# Shaping a nanobody interface against an Hsp90 ATPase activator homologue

The target is a bacterial protein annotated as Activator of Hsp90 ATPase homologue 1/2-like C-terminal domain-containing protein, and the sequence used here may be one domain of it. The binder is a 118-residue nanobody.

Target sequence: MEKTVVHIEAEVNAPLQKVWDDYNSPQAITKWNQASADWYCPSSTVDLRTGGRFQNRMEAKNGSFGFDFEGEYLEVLPLQKIVYRMDDDRKVWINFIEEGDNTRLKIDFEAEDMNPVELQKEGWQAILNSFKNYTENN

Starting nanobody: EVQLVESGGGVVQPGGSLRLSCAASGFTVRKSAMAWYRQAAGIERELIASIYGTSPPEYVDSVKGRFTISRDNSENTMYLQMNSLRAEDTGLYYCARVDTRASPSYYWGQGTLVTVSS

The site spans strands and loops of the target. It combines aromatic residues (W39, F65 and F67), charged ones (including D38, R57 and D68) and a loop carrying E112, M114 and N115. All three of the nanobody's binding loops, CDR1, CDR2 and CDR3, touch it. Numbering is sequential along each chain and follows no antibody scheme.

All structures and binding effects here are computed from modelled interfaces, and none is measured. Each mutant is compared with the parent sequence, meaning the best design so far, and a replacement is carried forward only if it improves on that parent.

## CDR1 and CDR3 along the target's loops

The first mutant carries G26I in CDR1, where the glycine only grazes target M114. G26I yields a binder that is predicted to grip the target less firmly than the parent sequence, so glycine stays.

The mutant has no reliably modelled binding arrangement, leaving no contacts to explain the result. Glycine can adopt backbone angles that a branched residue cannot, which may matter for the shape of this loop.

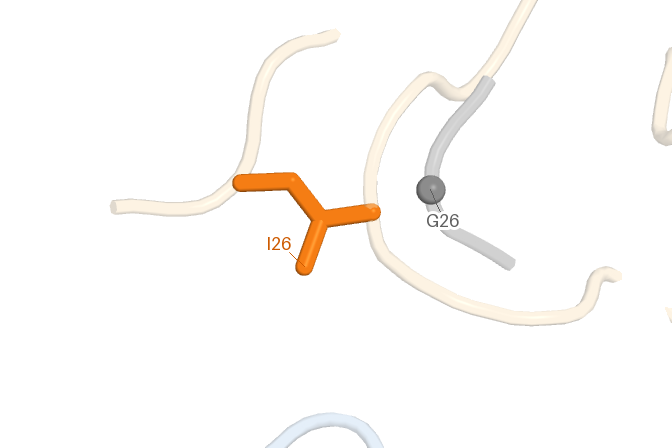
G26I is shown with the old side chain in gray and the new one in orange; target residues, blue in the close-ups, are too distant to be drawn here. Throughout, dashed lines are the polar contacts of just the one model drawn; a bond that most other predictions lack is treated as absent in the text.

In CDR3, D99S shortens and neutralizes an aspartate that hydrogen bonds to target N115 while sitting near the like charge of target E112. Against the parent sequence, D99S likely loses on binding and is set aside.

The placement of this mutant on the target is uncertain. One reading is that the aspartate's hydrogen bond is worth more than relief from the nearby negative charge.

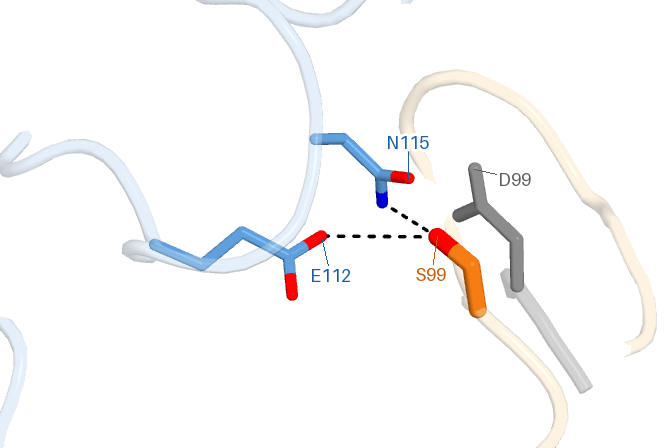
D99S is shown with target E112 and N115.

Further along CDR3, S103L puts leucine in place of a serine that hydrogen bonds to target D38. Relative to the parent sequence, S103L is likely detrimental to binding, and serine remains.

Again, no dependable complex emerges. Leucine has no hydroxyl to offer a carboxylate, so the loss of that polar pairing is a plausible cause.

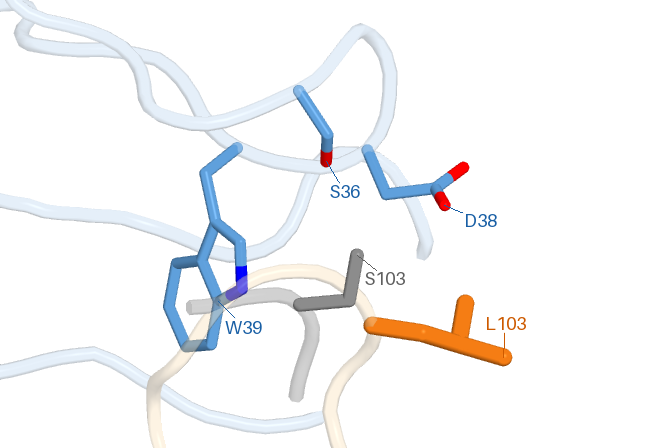
S103L is shown with target S36, D38 and W39.

R101L replaces a CDR3 arginine that lies close to another positive side chain, target R90. Think of R101L as a large predicted upgrade to binding. This mutant becomes the parent sequence.

L101 nestles against target N115, L119 and Q120, and its backbone hydrogen bonds to target W39. Next to it, binder A102 gains a backbone hydrogen bond to target S36, and binder S103 packs against target D38. The replacement probably does two jobs at once, removing a charge repulsion and supplying a nonpolar side chain that fits against the target's helix.

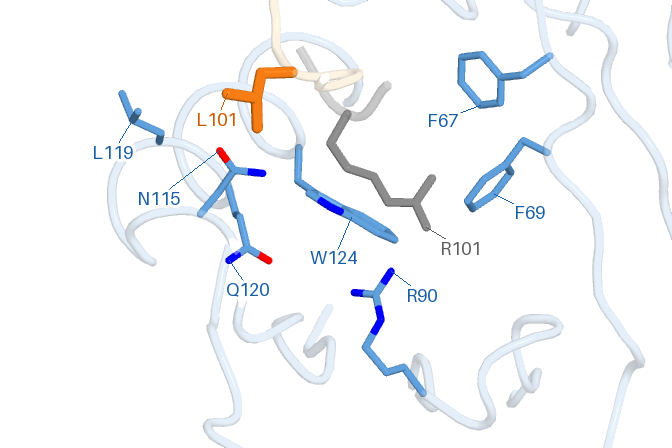
R101L is shown among target residues including R90, N115, L119 and Q120.

## The aromatic patch and its charged rim

E58D shortens a CDR2 glutamate that forms a salt bridge with target R57 and lies near the like charge of target D68. E58D yields a binder expected to grip the target far less firmly than the parent sequence, so glutamate is kept.

D58 still pairs with target R57, and binder L47 even gains contact with target F65, so the contacts do not explain the loss. The shorter side chain may make the same bridge with poorer geometry.

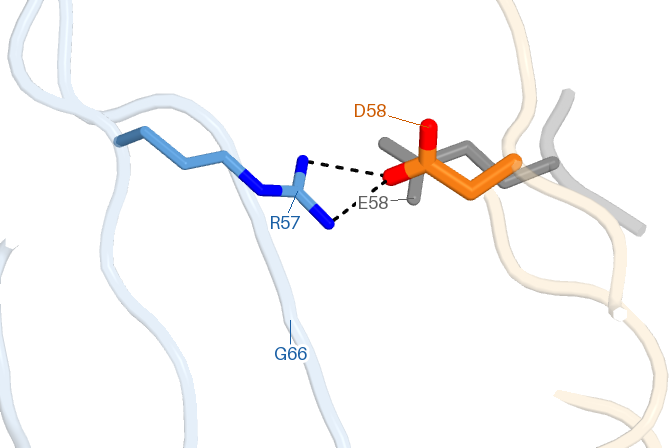
E58D is shown with target R57 and G66.

A33I enlarges a CDR1 alanine that rests against target F65. Against the parent sequence, A33I likely wins on binding, and the parent now carries A33I/R101L.

I33 reaches both target F65 and F67, and the nanobody shifts on the site. Binder R30 gains a salt bridge to target D89, and binder V2 meets target M114. In exchange, binder A35 leaves target F65, while binder K31 gives up target D113 and M114 and approaches the like charge of target K3. Fuller coverage of the two rings is a reasonable explanation, although the rearranged contacts may share in the effect.

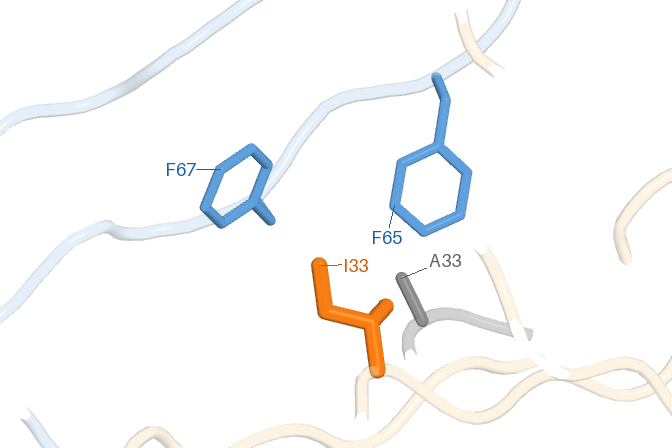
A33I is shown with target F65 and F67.

R30K exchanges the CDR1 arginine that now pairs with target D89 for another positive residue. Relative to the parent sequence, R30K is likely very detrimental to binding and is not kept.

K30 holds no stable contact with the target, and binder T54 loses a hydrogen bond to target R53. Charge alone appears insufficient here. Arginine reaches slightly farther than lysine, and its flat tip can donate two hydrogen bonds to one carboxylate.

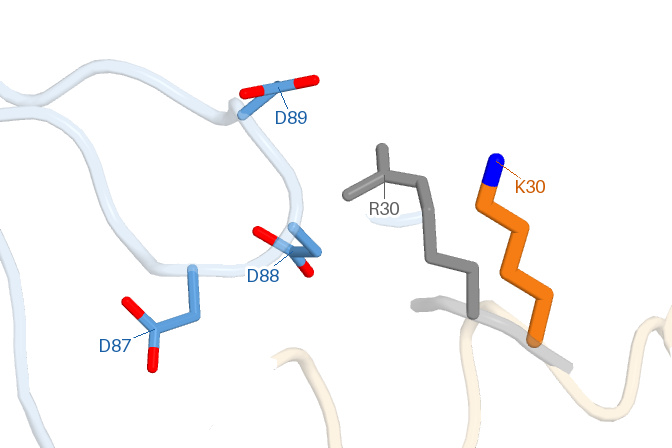
R30K is shown with target D87, D88 and D89.

P104L replaces a CDR3 proline that lies against target W39, A60 and F65. Think of P104L as roughly neutral for predicted binding. The parent sequence keeps its proline.

L104 still touches target W39 and F65 but not A60, and binder T100 loses its backbone hydrogen bond to target W39. Nonpolar contact with the two rings may be the main requirement here, and either residue can provide it.

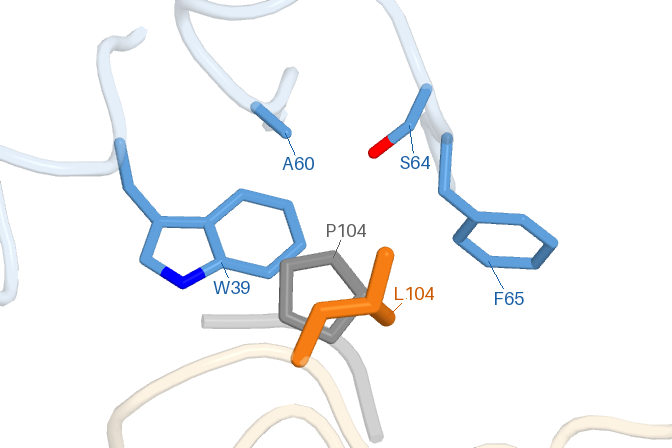
P104L is shown with target W39, A60, S64 and F65.

Back in CDR1, I33W places a large aromatic side chain where isoleucine touches target F65 and F67. I33W yields a binder predicted to grip the target far less firmly than the parent sequence, and isoleucine stays.

The mutant cannot be placed on the target with confidence. Since isoleucine outperforms both alanine and tryptophan, the space beside the phenylalanines probably suits a medium-sized side chain.

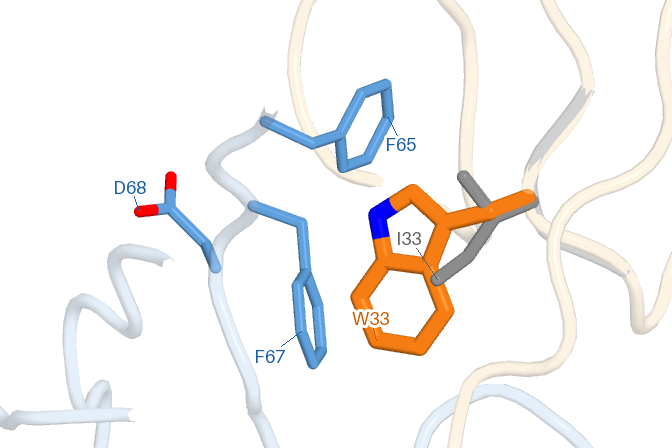
I33W is laid onto the parent's pose, with target F65, F67 and D68.

## CDR3 between the target's helix and loops

L101W brings tryptophan to the position where leucine lies against target N115, L119 and Q120. Against the parent sequence, L101W likely loses on binding, so leucine is retained.

W101 touches target N115 and L119 and adds a hydrogen bond to the former, but it no longer packs against target Q120. Binder V2 and Y107 also lose contact with target M114. The rigid ring may fit locally only at the expense of packing elsewhere.

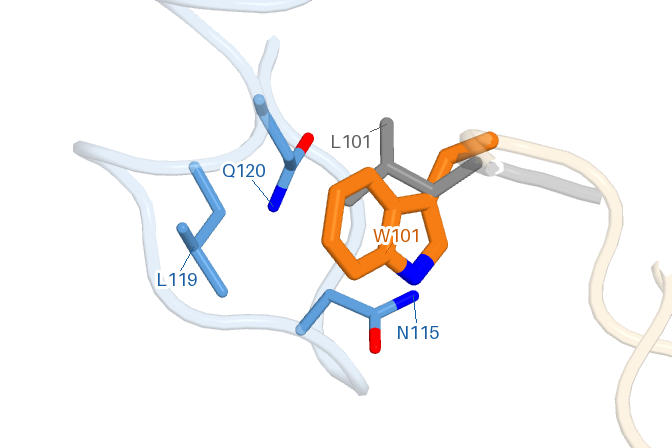
L101W is shown with target N115, L119 and Q120.

A102I enlarges the neighboring alanine, whose backbone hydrogen bonds to target W39. Relative to the parent sequence, A102I is likely highly detrimental to binding, and alanine remains.

I102 keeps that bond, adds another from its backbone to target S36, and touches target E122 and G123. However, the nanobody shifts. Binder K31 regains target D113 and M114, and binder Y37 bonds to the backbone of target S64, but binder R30 loses target D89 and binder V2 loses target M114. This reverses several changes that accompanied A33I, suggesting that the added bulk forces a less favorable overall fit.

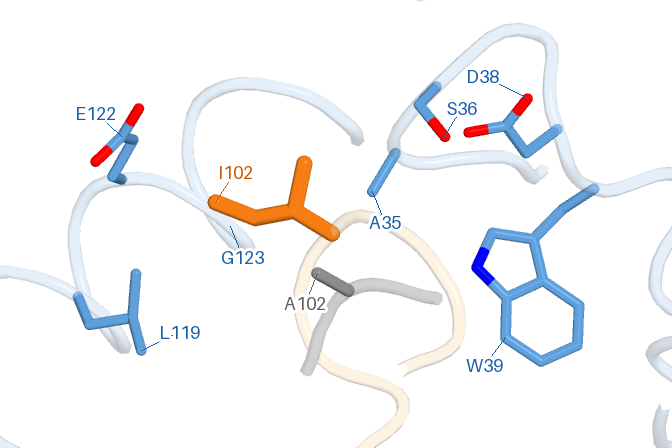
A102I is shown among target residues including S36, W39, E122 and G123.

D99T puts a neutral, branched residue in place of the aspartate that bonds to target N115 near target E112. Think of D99T as a large predicted downgrade to binding. The parent sequence is unchanged.

T99 touches target N115 without hydrogen bonding to it. Binder R97 gains a salt bridge to target E112, but binder S103 loses its hydrogen bond to target D38 and binder Y107 leaves target M114. As with serine, a hydroxyl seems a poor substitute for the aspartate, whose bond may help position the whole loop.

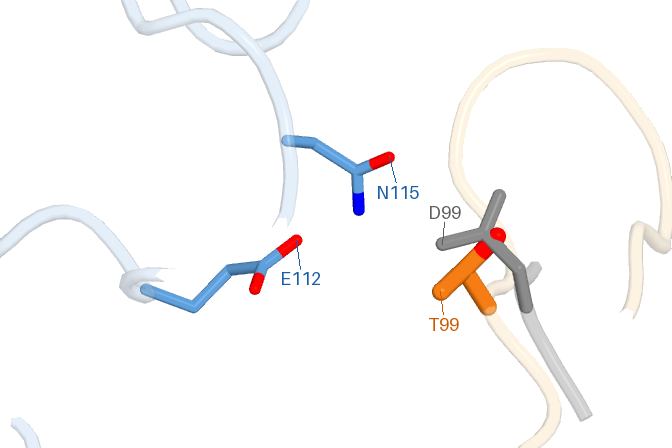
D99T is shown with target E112 and N115.

V98M swaps a valine resting on target F65 for a longer, more flexible nonpolar residue. V98M yields a binder expected to grip the target much less firmly than the parent sequence, and it is set aside.

No trustworthy arrangement is available to inspect. Valine is compact and branches next to the backbone, so methionine may overfill the space or support the loop less well.

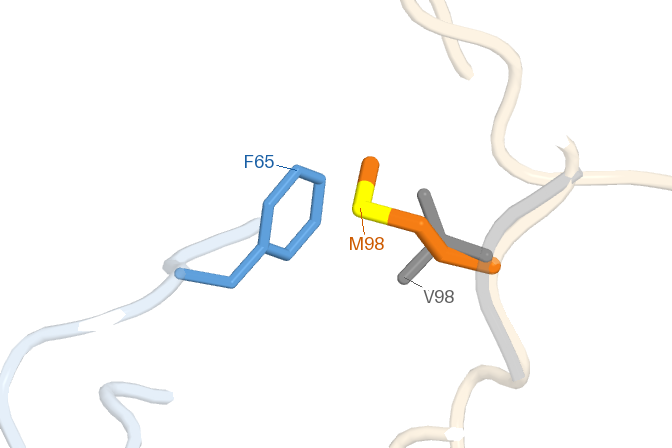
V98M is laid onto the parent's pose, with target F65.

## CDR1 and CDR2 on the charged surface

R30G removes the CDR1 side chain that forms a salt bridge with target D89. Against the parent sequence, R30G likely loses on binding by a wide margin, so arginine stays.

G30 makes no lasting contact with the target. Lysine and glycine differ greatly, yet both lose this bridge and both fare poorly, which points to the arginine's specific pairing as the valuable feature.

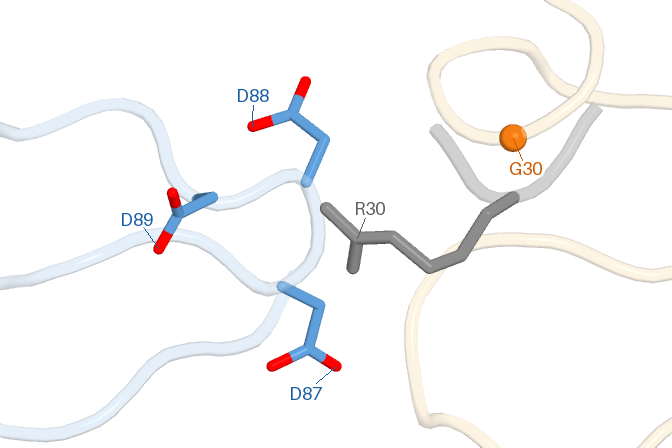
R30G is shown with target D87, D88 and D89.

In CDR2, E58W puts an uncharged aromatic residue in place of the glutamate that pairs with target R57 near target D68. Relative to the parent sequence, E58W is likely strongly detrimental to binding and is dropped.

The modelled complex is too uncertain to assign contacts. Tryptophan can stack against arginine but cannot form a salt bridge. Taken with E58D, the result suggests that this position needs both negative charge and glutamate's reach.

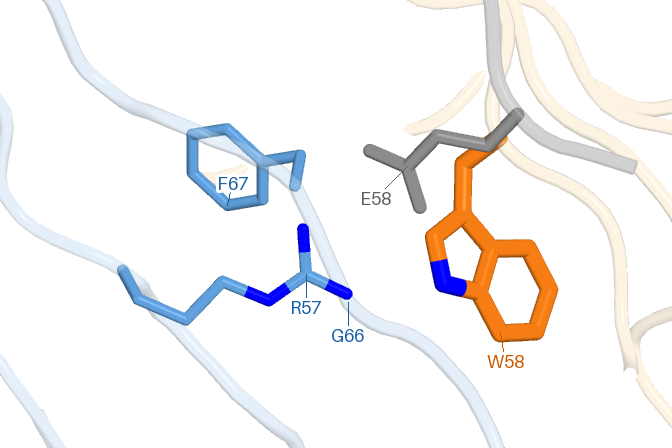
E58W is shown with target R57, G66 and F67.

T54R replaces a CDR2 threonine that hydrogen bonds to target R53 and D87, with a further bond from its backbone to the same aspartate. Think of T54R as a predicted upgrade to binding. The parent sequence now carries A33I/T54R/R101L.

R54 keeps the backbone bond and trades the side-chain hydrogen bonds for packing against target R53 and D87. This brings two arginines close together. The long side chain's added contact, perhaps helped by the acidic residues nearby, appears to outweigh that repulsion.

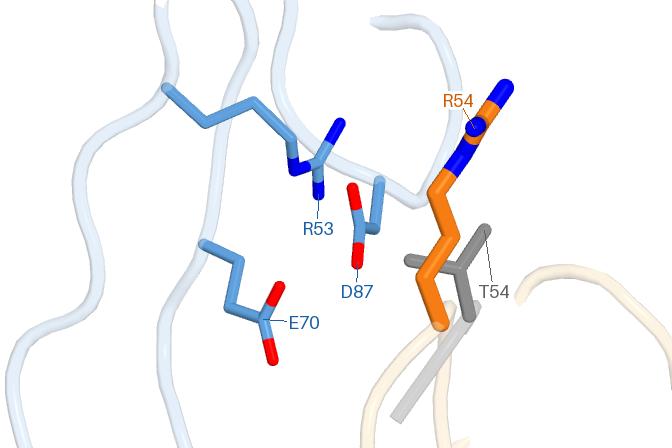
T54R is shown with target R53, E70 and D87.

## The base of CDR3

D99R reverses the charge of the aspartate that sits near target E112 and hydrogen bonds to target N115. D99R yields a binder predicted to grip the target less firmly than the parent sequence, so aspartate is kept.

R99 only brushes target N115 and forms no salt bridge with target E112. None of the three replacements here shows the original hydrogen bond, supporting the idea that it matters more than the nearby like charge.

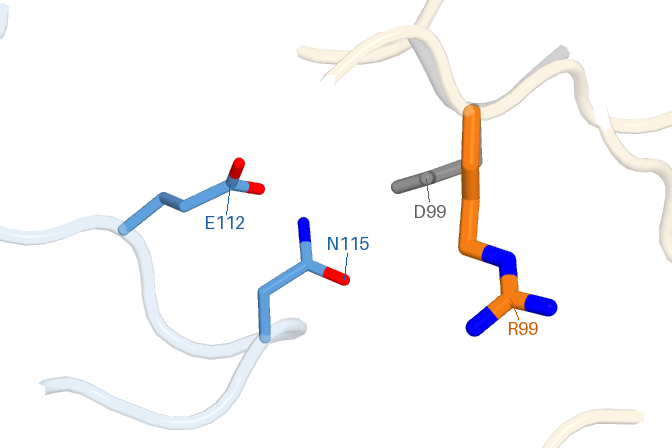
D99R is shown with target E112 and N115.

V98L adds one carbon to the side chain resting on target F65 and moves its branch point outward. Against the parent sequence, V98L likely loses heavily on binding, and valine remains.

L98 still touches target F65, but contacts change along CDR3. Binder T100 and A102 lose their backbone bonds to target W39, and binder L101 leaves target L119. New links from binder R97, A102 and Y107 to target E112, S36 and N115, respectively, apparently do not compensate. Together with V98M, this suggests that a longer side chain here unseats the loop.

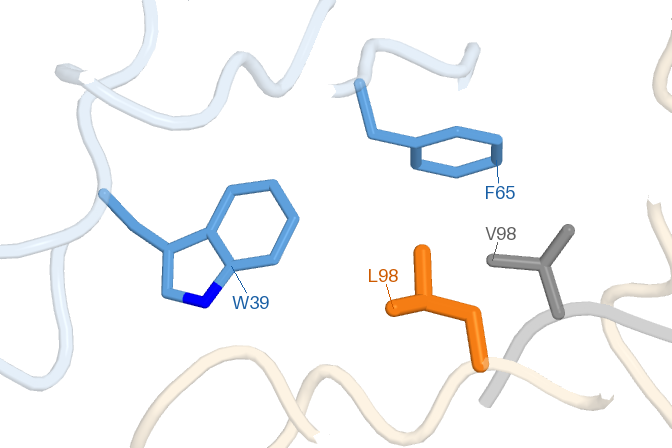
V98L is shown with target W39 and F65.

## The interface as a whole

The best design of the series carries A33I/T54R/R101L. It is predicted to bind far better than the starting nanobody, and its interface is modelled with confidence.

Final nanobody: EVQLVESGGGVVQPGGSLRLSCAASGFTVRKSIMAWYRQAAGIERELIASIYGRSPPEYVDSVKGRFTISRDNSENTMYLQMNSLRAEDTGLYYCARVDTLASPSYYWGQGTLVTVSS

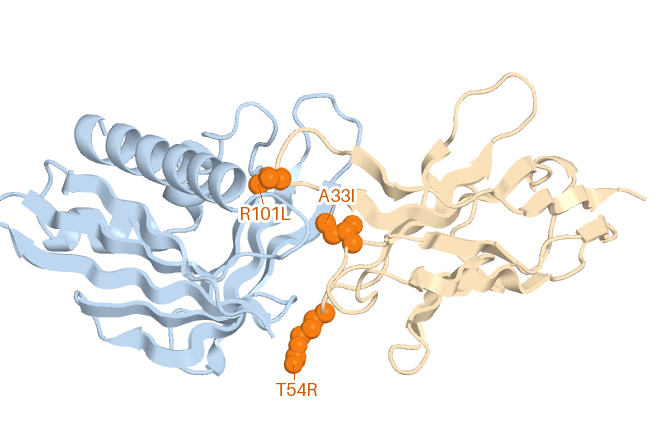
The whole final complex is shown with the target in pale blue, the binder in pale orange and the side chains of A33I/T54R/R101L as orange spheres.

The predictions favor a binder that covers the target's nonpolar surfaces with side chains of closely matched size. Binder I33 spans target F65 and F67, compact binder V98 rests on target F65, and binder L101 meets the target helix at L119 and Q120. Binder position 104 accepts proline or leucine, while a small residue at 102 lets the backbone bond to target W39 without shifting the nanobody.

Around that core, the predictions favor specific polar partners on the binder: arginine at 30 for target D89, glutamate at 58 for target R57, aspartate at 99 for target N115, and serine at 103 for target D38. Arginine is preferred to threonine at 54, against target R53 and D87.

They disfavor arginine at binder position 101 near target R90, tryptophan at 33, 58 or 101, and added bulk at 26, 98 or 102. Even charge-preserving replacements at the two salt bridges are costly in the models. A nearby like charge is tolerated at binder positions 54, 58 and 99, so it is best weighed against everything else that residue contributes.